# A minibinder at the sheet edge of a streptococcal sensor histidine kinase

The starting design was a 63-residue minibinder that lay along a β-strand of its target, a sensor histidine kinase from Streptococcus. Every structure and outcome described here was a computer model's prediction, and none was measured in a laboratory.

Target sequence: MQLAQKDANMRALQAQINPHFLYNTLEFFRMYAVSKQMDELGDMIYEFSSLLRSSVTQAKMTTVAEELSFCEKHSYICQIRYPRSIAYAYQMDPGCERVEIPRFVIQPLVENYFVHGVDLKRKDNALSVKALKHGQDMEILIRDNGKGMNAETLEAYKHLLASRELSQENRSQSIGLRNVHERLLLYFGDRYQIELDSKEGEGVTYSILFEGVFPRGDEHDA

Starting binder: MSDLDDSKNISLMAVDEDGKPSKYSGRVNLNTKFGKLLAAYLRSKDTISQEELAELYKEAEKD

Computed backbone of the complex, before any changes:
């Protein structure tokens, strides 16, 4: 019942956006840009359209492959808005592609890097997002070499992540991280663990462990 | 099924200060020397910077 009510609310929100009109309009813009030999602008419109398609779907769950693909498209848009020397890589171990996670639990962590972590004066800016298989478990590792966090900020975020109870109060600081944490707790409970580490000037690392998402000794053919 | 596993799922983007993507950005072809060097590097390291990517790419061209 609670999940069905959440689904109905999501569909109502998405119904306020006419996806056919939106996508057709963006495709016209893309073709127009290409017709004017503005291929880079065409590519930007294409990636933005793909991002929007993923954002307006009704599904509450997604695959790791789809979430990381969404993050890739989002990263592309972010780097256009913040032009600088940067490199980023997305990587998945075989088998992780079809693991289901809630939508938009990785994207806010990646967005934080582009918005807050990238240093405009450095030429070595780097981000890595990995989905790694560890026996029956999956780890999603998100690491950057950006500005990092001072000790006070790190401790506040660690305290937030140590809470295993869902909060009703909306707090302005760490809203994105709190949302990710609470949704992962809701869907995985005790099978979800998260570690955060950081030091000023040395970037941020998130390690998210999803326990028991792969079959034990009978994961072959069946 | 092993055929699908030969193609590691690595997507790479590296841009300069003007926002211009490098020639090695995109889906990484693991059958190239560069692709193999990158996969090995990322197995042992958490991130790779544009400068490190340029060094790997230069190393791959030393055939």
């Amino acid at each position: 019942m609670q999940l069905a009510q959440k689904d109905a609310n999501m569909r109502a929100l998405q119904a306020q956006i006419n996806p056919h009109f939106l996508y057709n309009t963006l495709e016209f813009f893309r073709m127009y840009a290409v017709s004017k030999q503005m291929d880079e602008l065409g590519d930007m419109i294409y990636e933005f359209s793909s991002l929007l398609r993923s954002s307006v779907t009704q599904a509450k769950m997604t695959t790791v492959a789809e979430e990381l693909s969404f993050c890739e498209k989002h990263s592309y848009i972010c780097q256009i808005r913040y032009p600088r020397s940067i490199a980023y890589a997305y990587q998945m171990d075989p088998g992780c592609e079809r693991v289901e996670i809630p939508r938009f639990v990785i994207q806010p962590l990646v967005e934080n890097y582009f918005v807050h972590g990238v240093d405009l004066k450095r030429k070595d800016n780097a981000l890595s997002v990995k989905a790694l298989k560890h026996g029956q478990d999956m780890e999603i590792l998100i690491r950057d070499n950006g500005k990092g966090m001072n000790a006070e900020t790190l401790e506040a975020y660690k305290h937030l992540l140590a809470s295993r109870e869902l909060s009703q109060e909306n707090r302005s600081q760490s809203i994105g991280l709190r949302n990710v944490h609470e949704r992962l707790l809701l869907y995985f409970g005790d099978r979800y663990q998260i570690e955060l580490d950081s030091k000023e000037g040395e970037g941020v690392t998130y390690s998210i462990l999803f326990e028991g998402v792969f079959p034990r000794g009978d994961e072959h053919d069946a | 099924m092993s055929d699908l596993d030969d193609s590691k799922n690595i997507s790479l983007m590296a841009v300069d200060e003007d926002g211009k993507p490098s020639k090695y950005s995109g889906r990484v072809n693991l059958n190239t020397k560069f692709g193999k060097l990158l996969a090995a590097y990322l197995r042992s390291k958490d991130t790779i910077s544009q400068e490190e990517l340029a060094e790997l790419y230069k190393e791959a061209e030393k055939d």

The binder's first strand extended the target's sheet, with backbone hydrogen bonds from Asn9, Ser11, Met13 and Val15 to target Met92, Tyr90, Tyr88 and Ile86, respectively. Side chains from this strand reached a neighboring target helix bearing Glu72, Tyr76 and Gln79. A second patch, running from binder Leu42 to Ser49, covered the face of the sheet around target Ser128, Lys130 and Arg143.

Each round was compared with the reference, the best design up to that point, and mutations were carried forward only when they improved on it.

## The paired strand and the sheet face

Round 1 introduced p.Ile10Val, and the variant was predicted to bind more weakly than the starting design. Binder Ile10 had rested against target Gln91, whereas the variant could not be placed reliably. Valine suits a strand but is one carbon smaller, so thinner packing was a possible, unconfirmed cause.

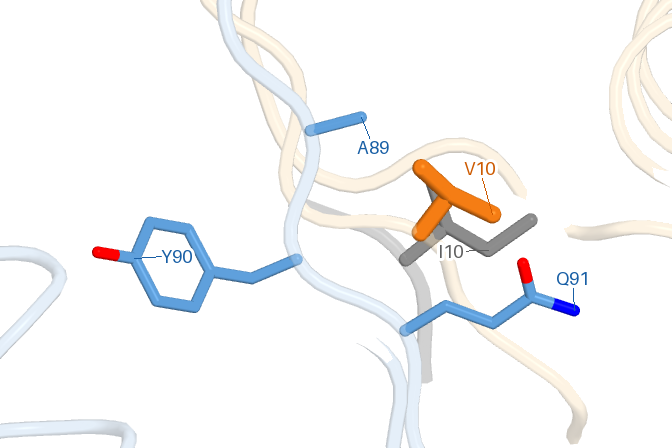
The p.Ile10Val site beside target Ala89, Tyr90 and Gln91, with the old side chain gray, the new one orange and target residues blue. Only one of the repeated predictions is pictured each time, with dashes for its possible hydrogen bonds; the text goes by what most predictions agree on, which may be fewer bonds.

In round 2, p.Ile48Glu was far inferior by the score. Binder Ile48 had only grazed target Ala87 and Ala126, and the variant had no dependable docking position. Such light contacts hardly explained the loss, although a carboxylate near two alanines might have shed water without gaining a partner.

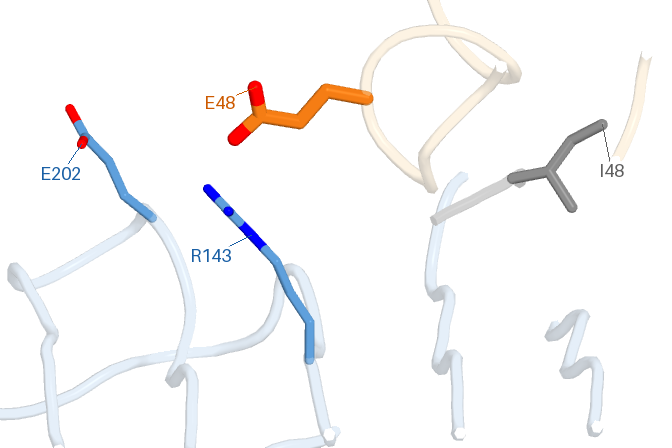
The p.Ile48Glu variant laid onto the earlier pose, with target Arg143 and Glu202.

Round 3 combined p.Thr47Ile/p.Ser49Asp, for which much weaker binding was predicted. Binder Thr47 had packed against target Ala126, Leu127, Arg143 and Asp144, and Ser49 against target Asp124. No convincing complex emerged. Repulsion between the new aspartate and Asp124 was plausible, but this round could not separate the mutations.

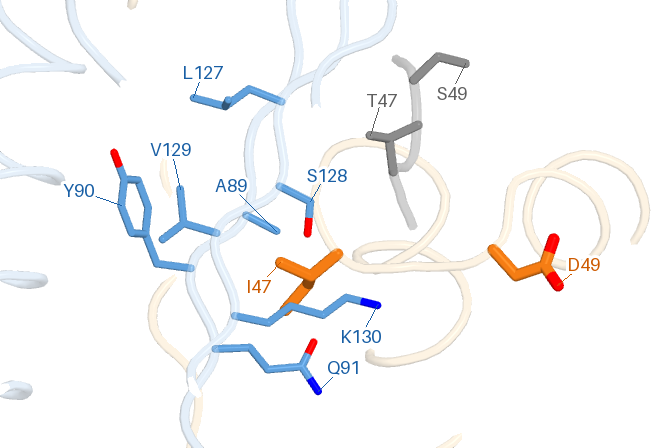
The p.Thr47Ile/p.Ser49Asp variant laid onto the earlier pose, with target Ala89 to Gln91 and Leu127 to Lys130.

The pair p.Ile48Val/p.Leu53Glu, in round 4, was also far inferior by the score. Both original residues had brushed target Ala87, with Leu53 doing so from the binder's second helix, and the variant's placement was uncertain. Shrinking one hydrophobic side chain and charging another may have disturbed the binder's own packing.

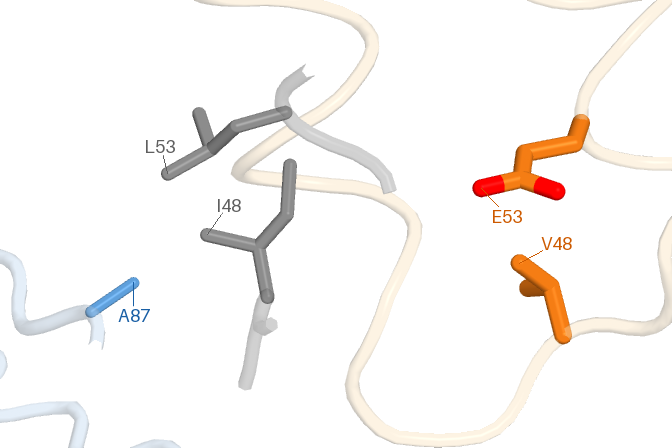
The p.Ile48Val/p.Leu53Glu variant laid onto the earlier pose, with target Ala87.

With p.Met13Ala, round 5 gave a design predicted to bind more weakly. Binder Met13 had lain against target Tyr76 and Tyr88, and the alanine variant found no reliable pose. Methionine's flexible, sulfur-containing chain fits well against aromatic rings, which a lone methyl group probably could not span.

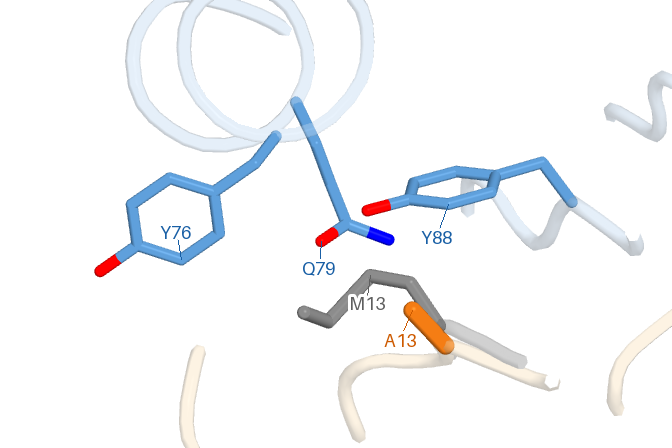
The p.Met13Ala site with target Tyr76, Gln79 and Tyr88.

Round 6 tested p.Leu42Glu, and predicted binding fell sharply. Leu42, in the binder's first helix, had hydrogen-bonded through its backbone to target Lys130. Glutamate could in principle have done the same, yet no trustworthy complex formed, suggesting that the leucine side chain helped hold this region in shape.

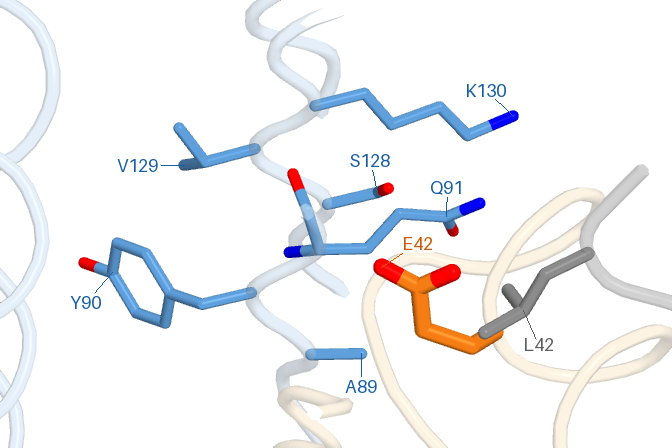
The p.Leu42Glu variant laid onto the earlier pose, with target Ala89 to Gln91 and Ser128 to Lys130.

## The amino-terminal loop and the strand

Round 7 brought p.Leu4Phe/p.Asp5Ser, and this design was predicted to bind more tightly. Neither binder position had previously kept a steady target contact. Phe4 now nestled between the target's helix and strand, against Leu68, Glu72, Tyr90, Gln91 and Met92, while its backbone hydrogen-bonded to target Ser69. Ser5 only skimmed target Ala65 and Met92.

The binder shifted, gaining a salt bridge from its Arg27 to target Glu72 and packing from its Ser7 to target Met92, while its Asn9 let go of Met92. An aromatic ring filling a largely hydrophobic groove was an attractive explanation, although neither mutation was tested alone. Both entered the reference.

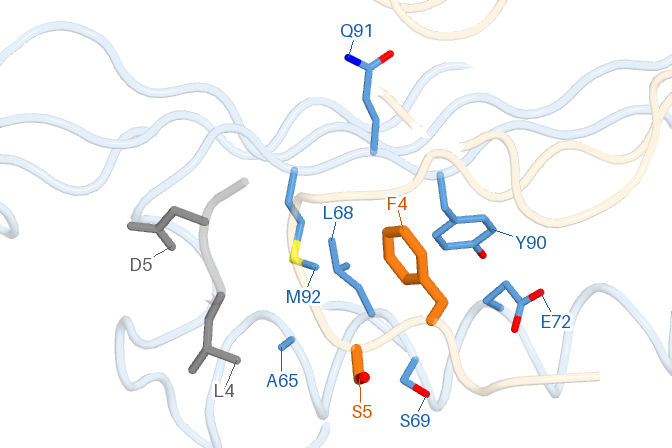
The p.Leu4Phe/p.Asp5Ser sites, with the old binder laid onto the new pose, among target Ala65, Leu68, Ser69, Glu72 and Tyr90 to Met92.

In round 8, p.Ile10Val/p.Met13His was inferior by the score to this new reference. Binder Val10 still packed against target Gln91. His13 kept its contacts with target Tyr88 and hydrogen-bonded to target Glu72, but lacked methionine's packing against target Tyr76 and Gln79. The pose moved again, and binder Phe4 lost touch with Gln91. The polar bond apparently did not repay the lost packing, though either mutation could have contributed.

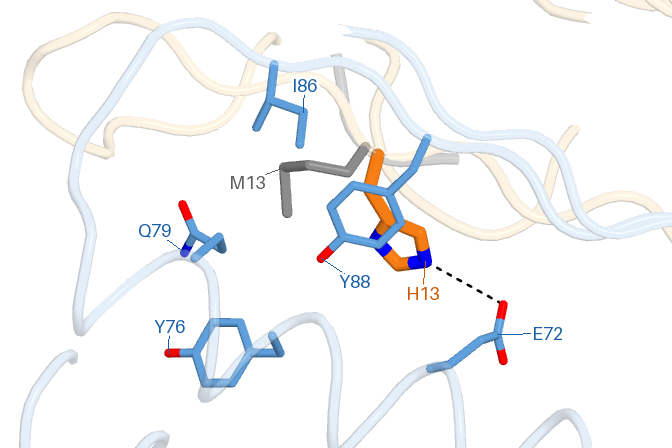
The p.Met13His site with target Glu72, Tyr76, Gln79, Ile86 and Tyr88.

## The loops around the strand

Round 9 paired p.Gly19Glu/p.Asp46Lys, giving far weaker predicted binding. The backbone of binder Gly19 had hydrogen-bonded to target Ser85, and binder Asp46 had formed a salt bridge with target Arg143. The variant could not be docked with confidence. Lysine would have set like charges together, and glutamate might have strained a loop built around glycine, but their shares remained unknown.

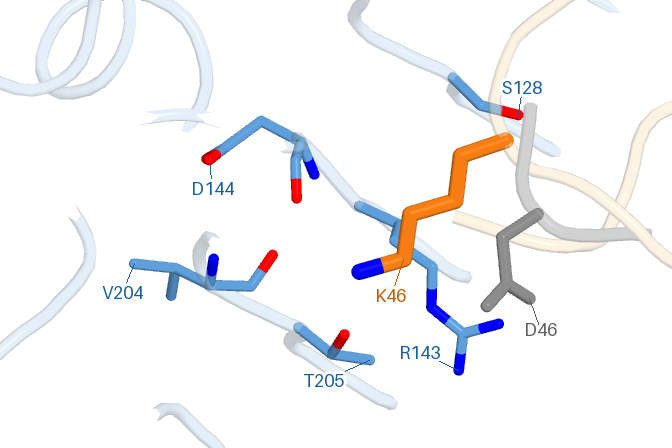
The p.Asp46Lys site in the variant laid onto the earlier pose, with target Ser128, Arg143, Asp144, Val204 and Thr205.

The p.Leu30Lys mutation of round 10 was superior by the score. Leu30, in a binder loop, had made no lasting target contact, whereas Lys30 hydrogen-bonded to the backbone of target Met92. Binder Ser7 also gained a hydrogen bond to target Glu97. Lysine's long chain and terminal amine seemed well suited to reaching a carbonyl at the sheet edge, and the mutation joined the reference.

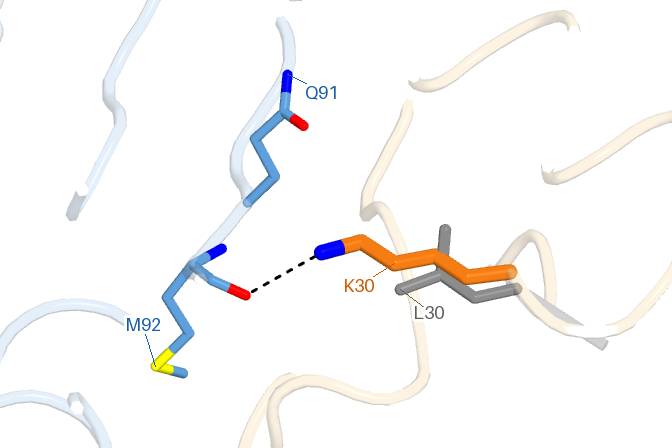
The p.Leu30Lys site with target Gln91 and Met92.

Round 11 made p.Glu17Met, and the result was predicted to bind much more weakly. Binder Glu17 had formed a salt bridge with target Lys123 in the starting design, but in the current reference it merely brushed target Arg84. The variant had no settled pose. Losing an acid near basic residues may have mattered, though the contacts did not account for so large an effect.

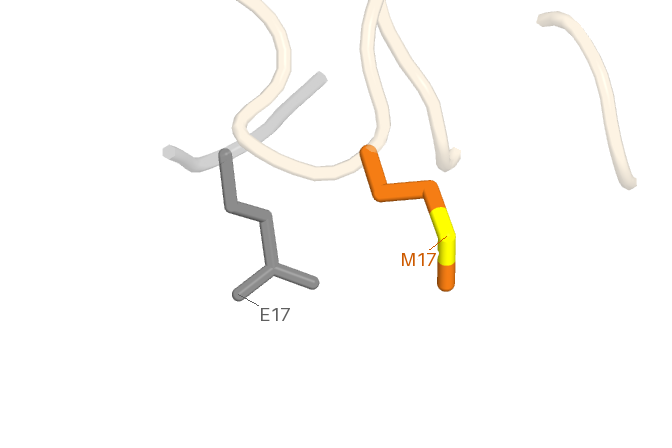
The p.Glu17Met variant laid onto the earlier pose, with no target residue close enough to be drawn.

Round 12 examined p.Met13His alone, which proved inferior by the score. Binder His13 retained backbone pairing and packing with target Tyr88, and it packed against and hydrogen-bonded to target Gln79. However, it left target Tyr76, and binder Gly19 lost its bonds to target Ser85. As in round 8, a new polar contact seemed a poor exchange for packing against Tyr76.

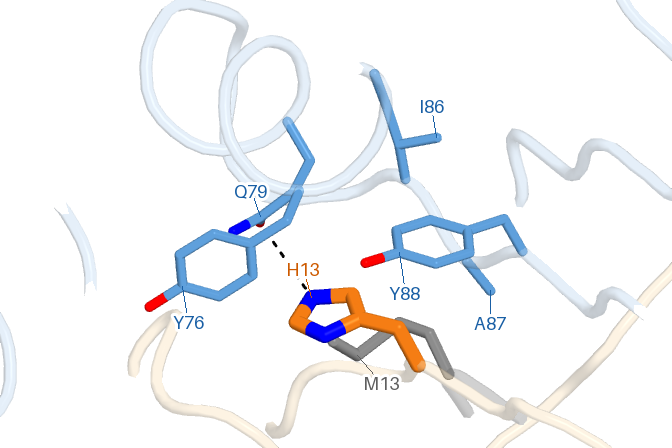
The p.Met13His site with target Tyr76, Gln79 and Ile86 to Tyr88.

For p.Gly19Trp, in round 13, predicted binding was far weaker. Binder Gly19 had approached target Ser85 closely enough for backbone-to-backbone hydrogen bonding, and the variant yielded no credible complex. Together with round 9, this suggested that the loop needed glycine's small size or conformational freedom.

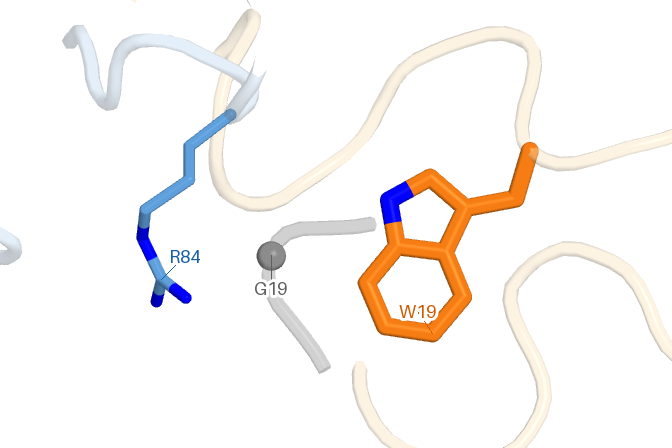
The p.Gly19Trp variant laid onto the earlier pose, with target Arg84.

Round 14 tried p.Asp18Asn, which left predicted binding essentially unchanged. Either side chain at this binder position made only glancing contact with target Arg84, so the charge appeared dispensable. Backbone hydrogen bonds from binder Phe4 to target Ser69 and from binder Arg43 to target Lys130 disappeared without evident cost. The reference kept Asp18.

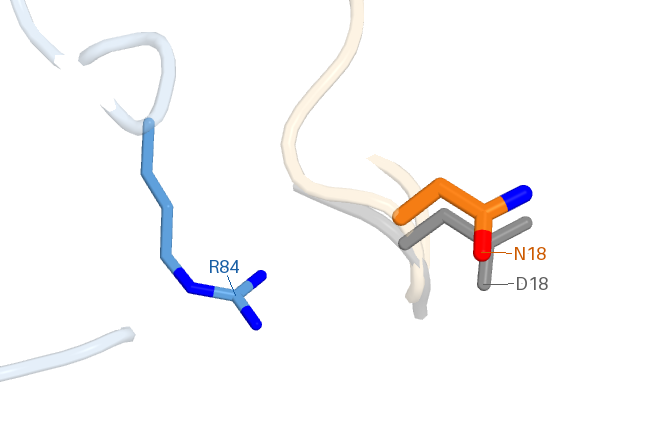
The p.Asp18Asn site with target Arg84.

## The tyrosine pair and the flanking contacts

In round 15, p.Met13Val was predicted to bind more weakly. Binder Val13 preserved backbone pairing and packing with target Tyr88 but did not reach target Tyr76. Nearby, binder Val15 gained a backbone bond to target Ile86 while losing its packing against target Ser85 and Ala87. Hydrophobicity alone seemed insufficient at position 13 without methionine's length.

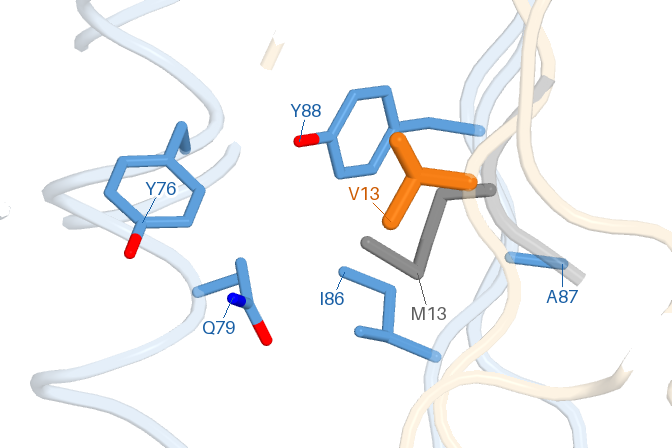
The p.Met13Val site with target Tyr76, Gln79 and Ile86 to Tyr88.

Round 16 isolated p.Thr47Ile, and the design was superior by the score. In the reference, binder Thr47 had packed only against target Ala126, whereas Ile47 also covered target Ser128, Arg143 and Asn145. Binder Asp46 gained a salt bridge to target Lys130 and binder Ser49 packed against target Asp124, although binder Gly19 lost its backbone pairing with target Ser85.

Isoleucine kept threonine's branched shape while adding nonpolar surface, which probably fitted the sheet face better, and it was carried forward. This cast suspicion on p.Ser49Asp in round 3, although the rest of the binder had changed since then.

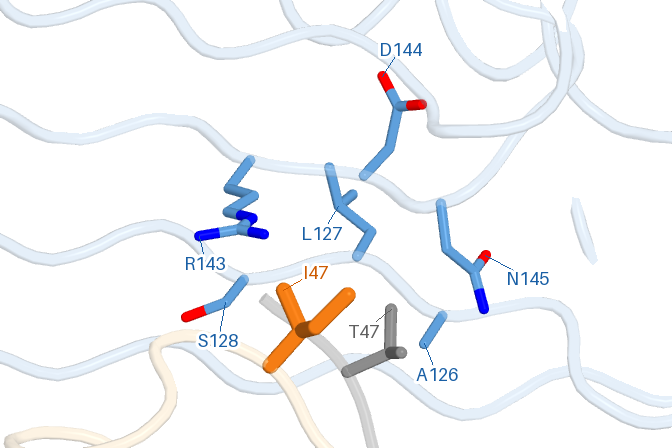
The p.Thr47Ile site, with the old binder laid onto the new pose, beside target Ala126 to Ser128 and Arg143 to Asn145.

Round 17 combined p.Asp6Asn/p.Glu17Lys, and weaker binding was predicted. Binder Asn6, like the aspartate before it, lightly touched target Met92 and Glu97. Binder Glu17 had regained its salt bridge to target Lys123 in the reference, but Lys17 found no steady partner, and binder Ile47 slipped off target Ser128. The broken salt bridge was the likelier cause, though it was not isolated here.

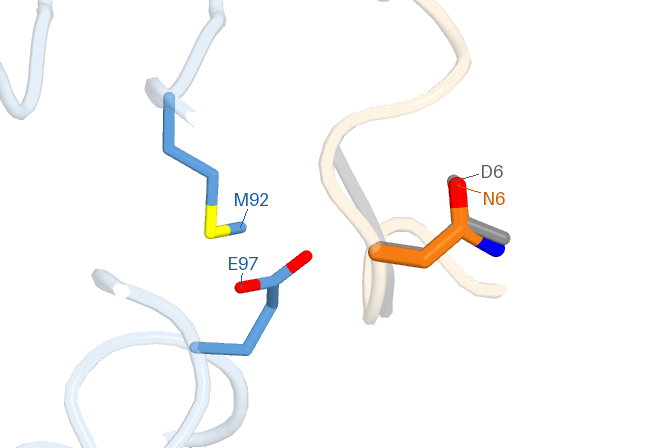
The p.Asp6Asn site with target Met92 and Glu97.

In round 18, p.Asp6Asn/p.Met13Gln was far inferior by the score. Binder Asp6 had been marginal to the interface, while Met13 had packed against target Tyr76 and Tyr88, and the variant lacked a reliable pose. Glutamine has roughly methionine's length but ends in a polar amide, perhaps a poor match for those rings. A contribution from Asn6 could not be excluded.

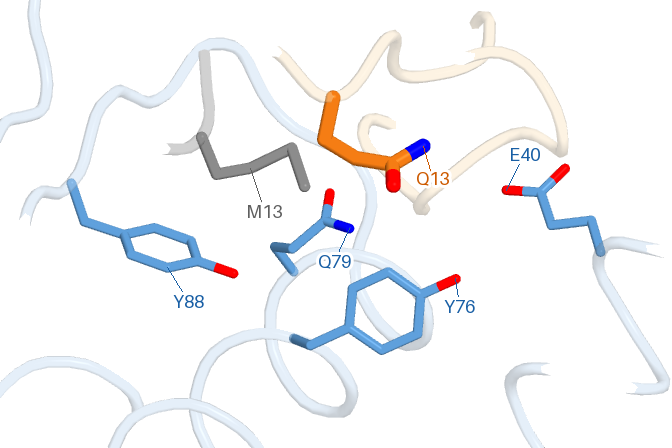
The p.Met13Gln site in the variant laid onto the earlier pose, with target Glu40, Tyr76, Gln79 and Tyr88.

## The assembled interface

The best design was that of round 16, carrying p.Leu4Phe/p.Asp5Ser/p.Leu30Lys/p.Thr47Ile. It was far superior to the start by the score, and its interface was predicted with confidence.

Final binder: MSDFSDSKNISLMAVDEDGKPSKYSGRVNKNTKFGKLLAAYLRSKDIISQEELAELYKEAEKD

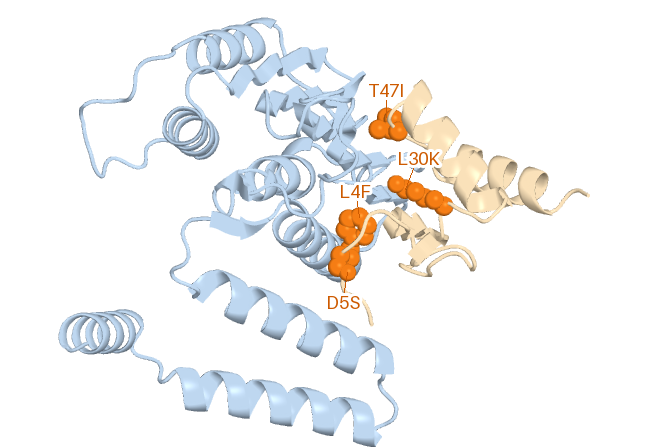
The whole final complex, with the target pale blue, the binder pale orange and side chains that differ from the start as orange spheres.

The predictions favored a binder strand paired with target Ile86, Tyr88 and Tyr90, supported by well-fitted hydrophobic side chains. These were a long, flexible methionine at binder position 13 against target Tyr76 and Tyr88, an isoleucine at 47 over target Ala126 and Arg143, and a phenylalanine at 4, introduced with Ser5, beside target Leu68 and Met92. Around them, the preferred design offered Lys30 to the backbone of target Met92, Arg27 to target Glu72, Glu17 to target Lys123, and Asp46 to target Lys130 and Arg143.

The predictions disfavored short or polar residues at binder position 13, shortening Ile10, replacing Gly19 or Glu17, and putting glutamate in place of Leu42 or Ile48. On the evidence of paired mutations only, they also argued against a positive charge at binder position 46 and a negative one at 49 or 53.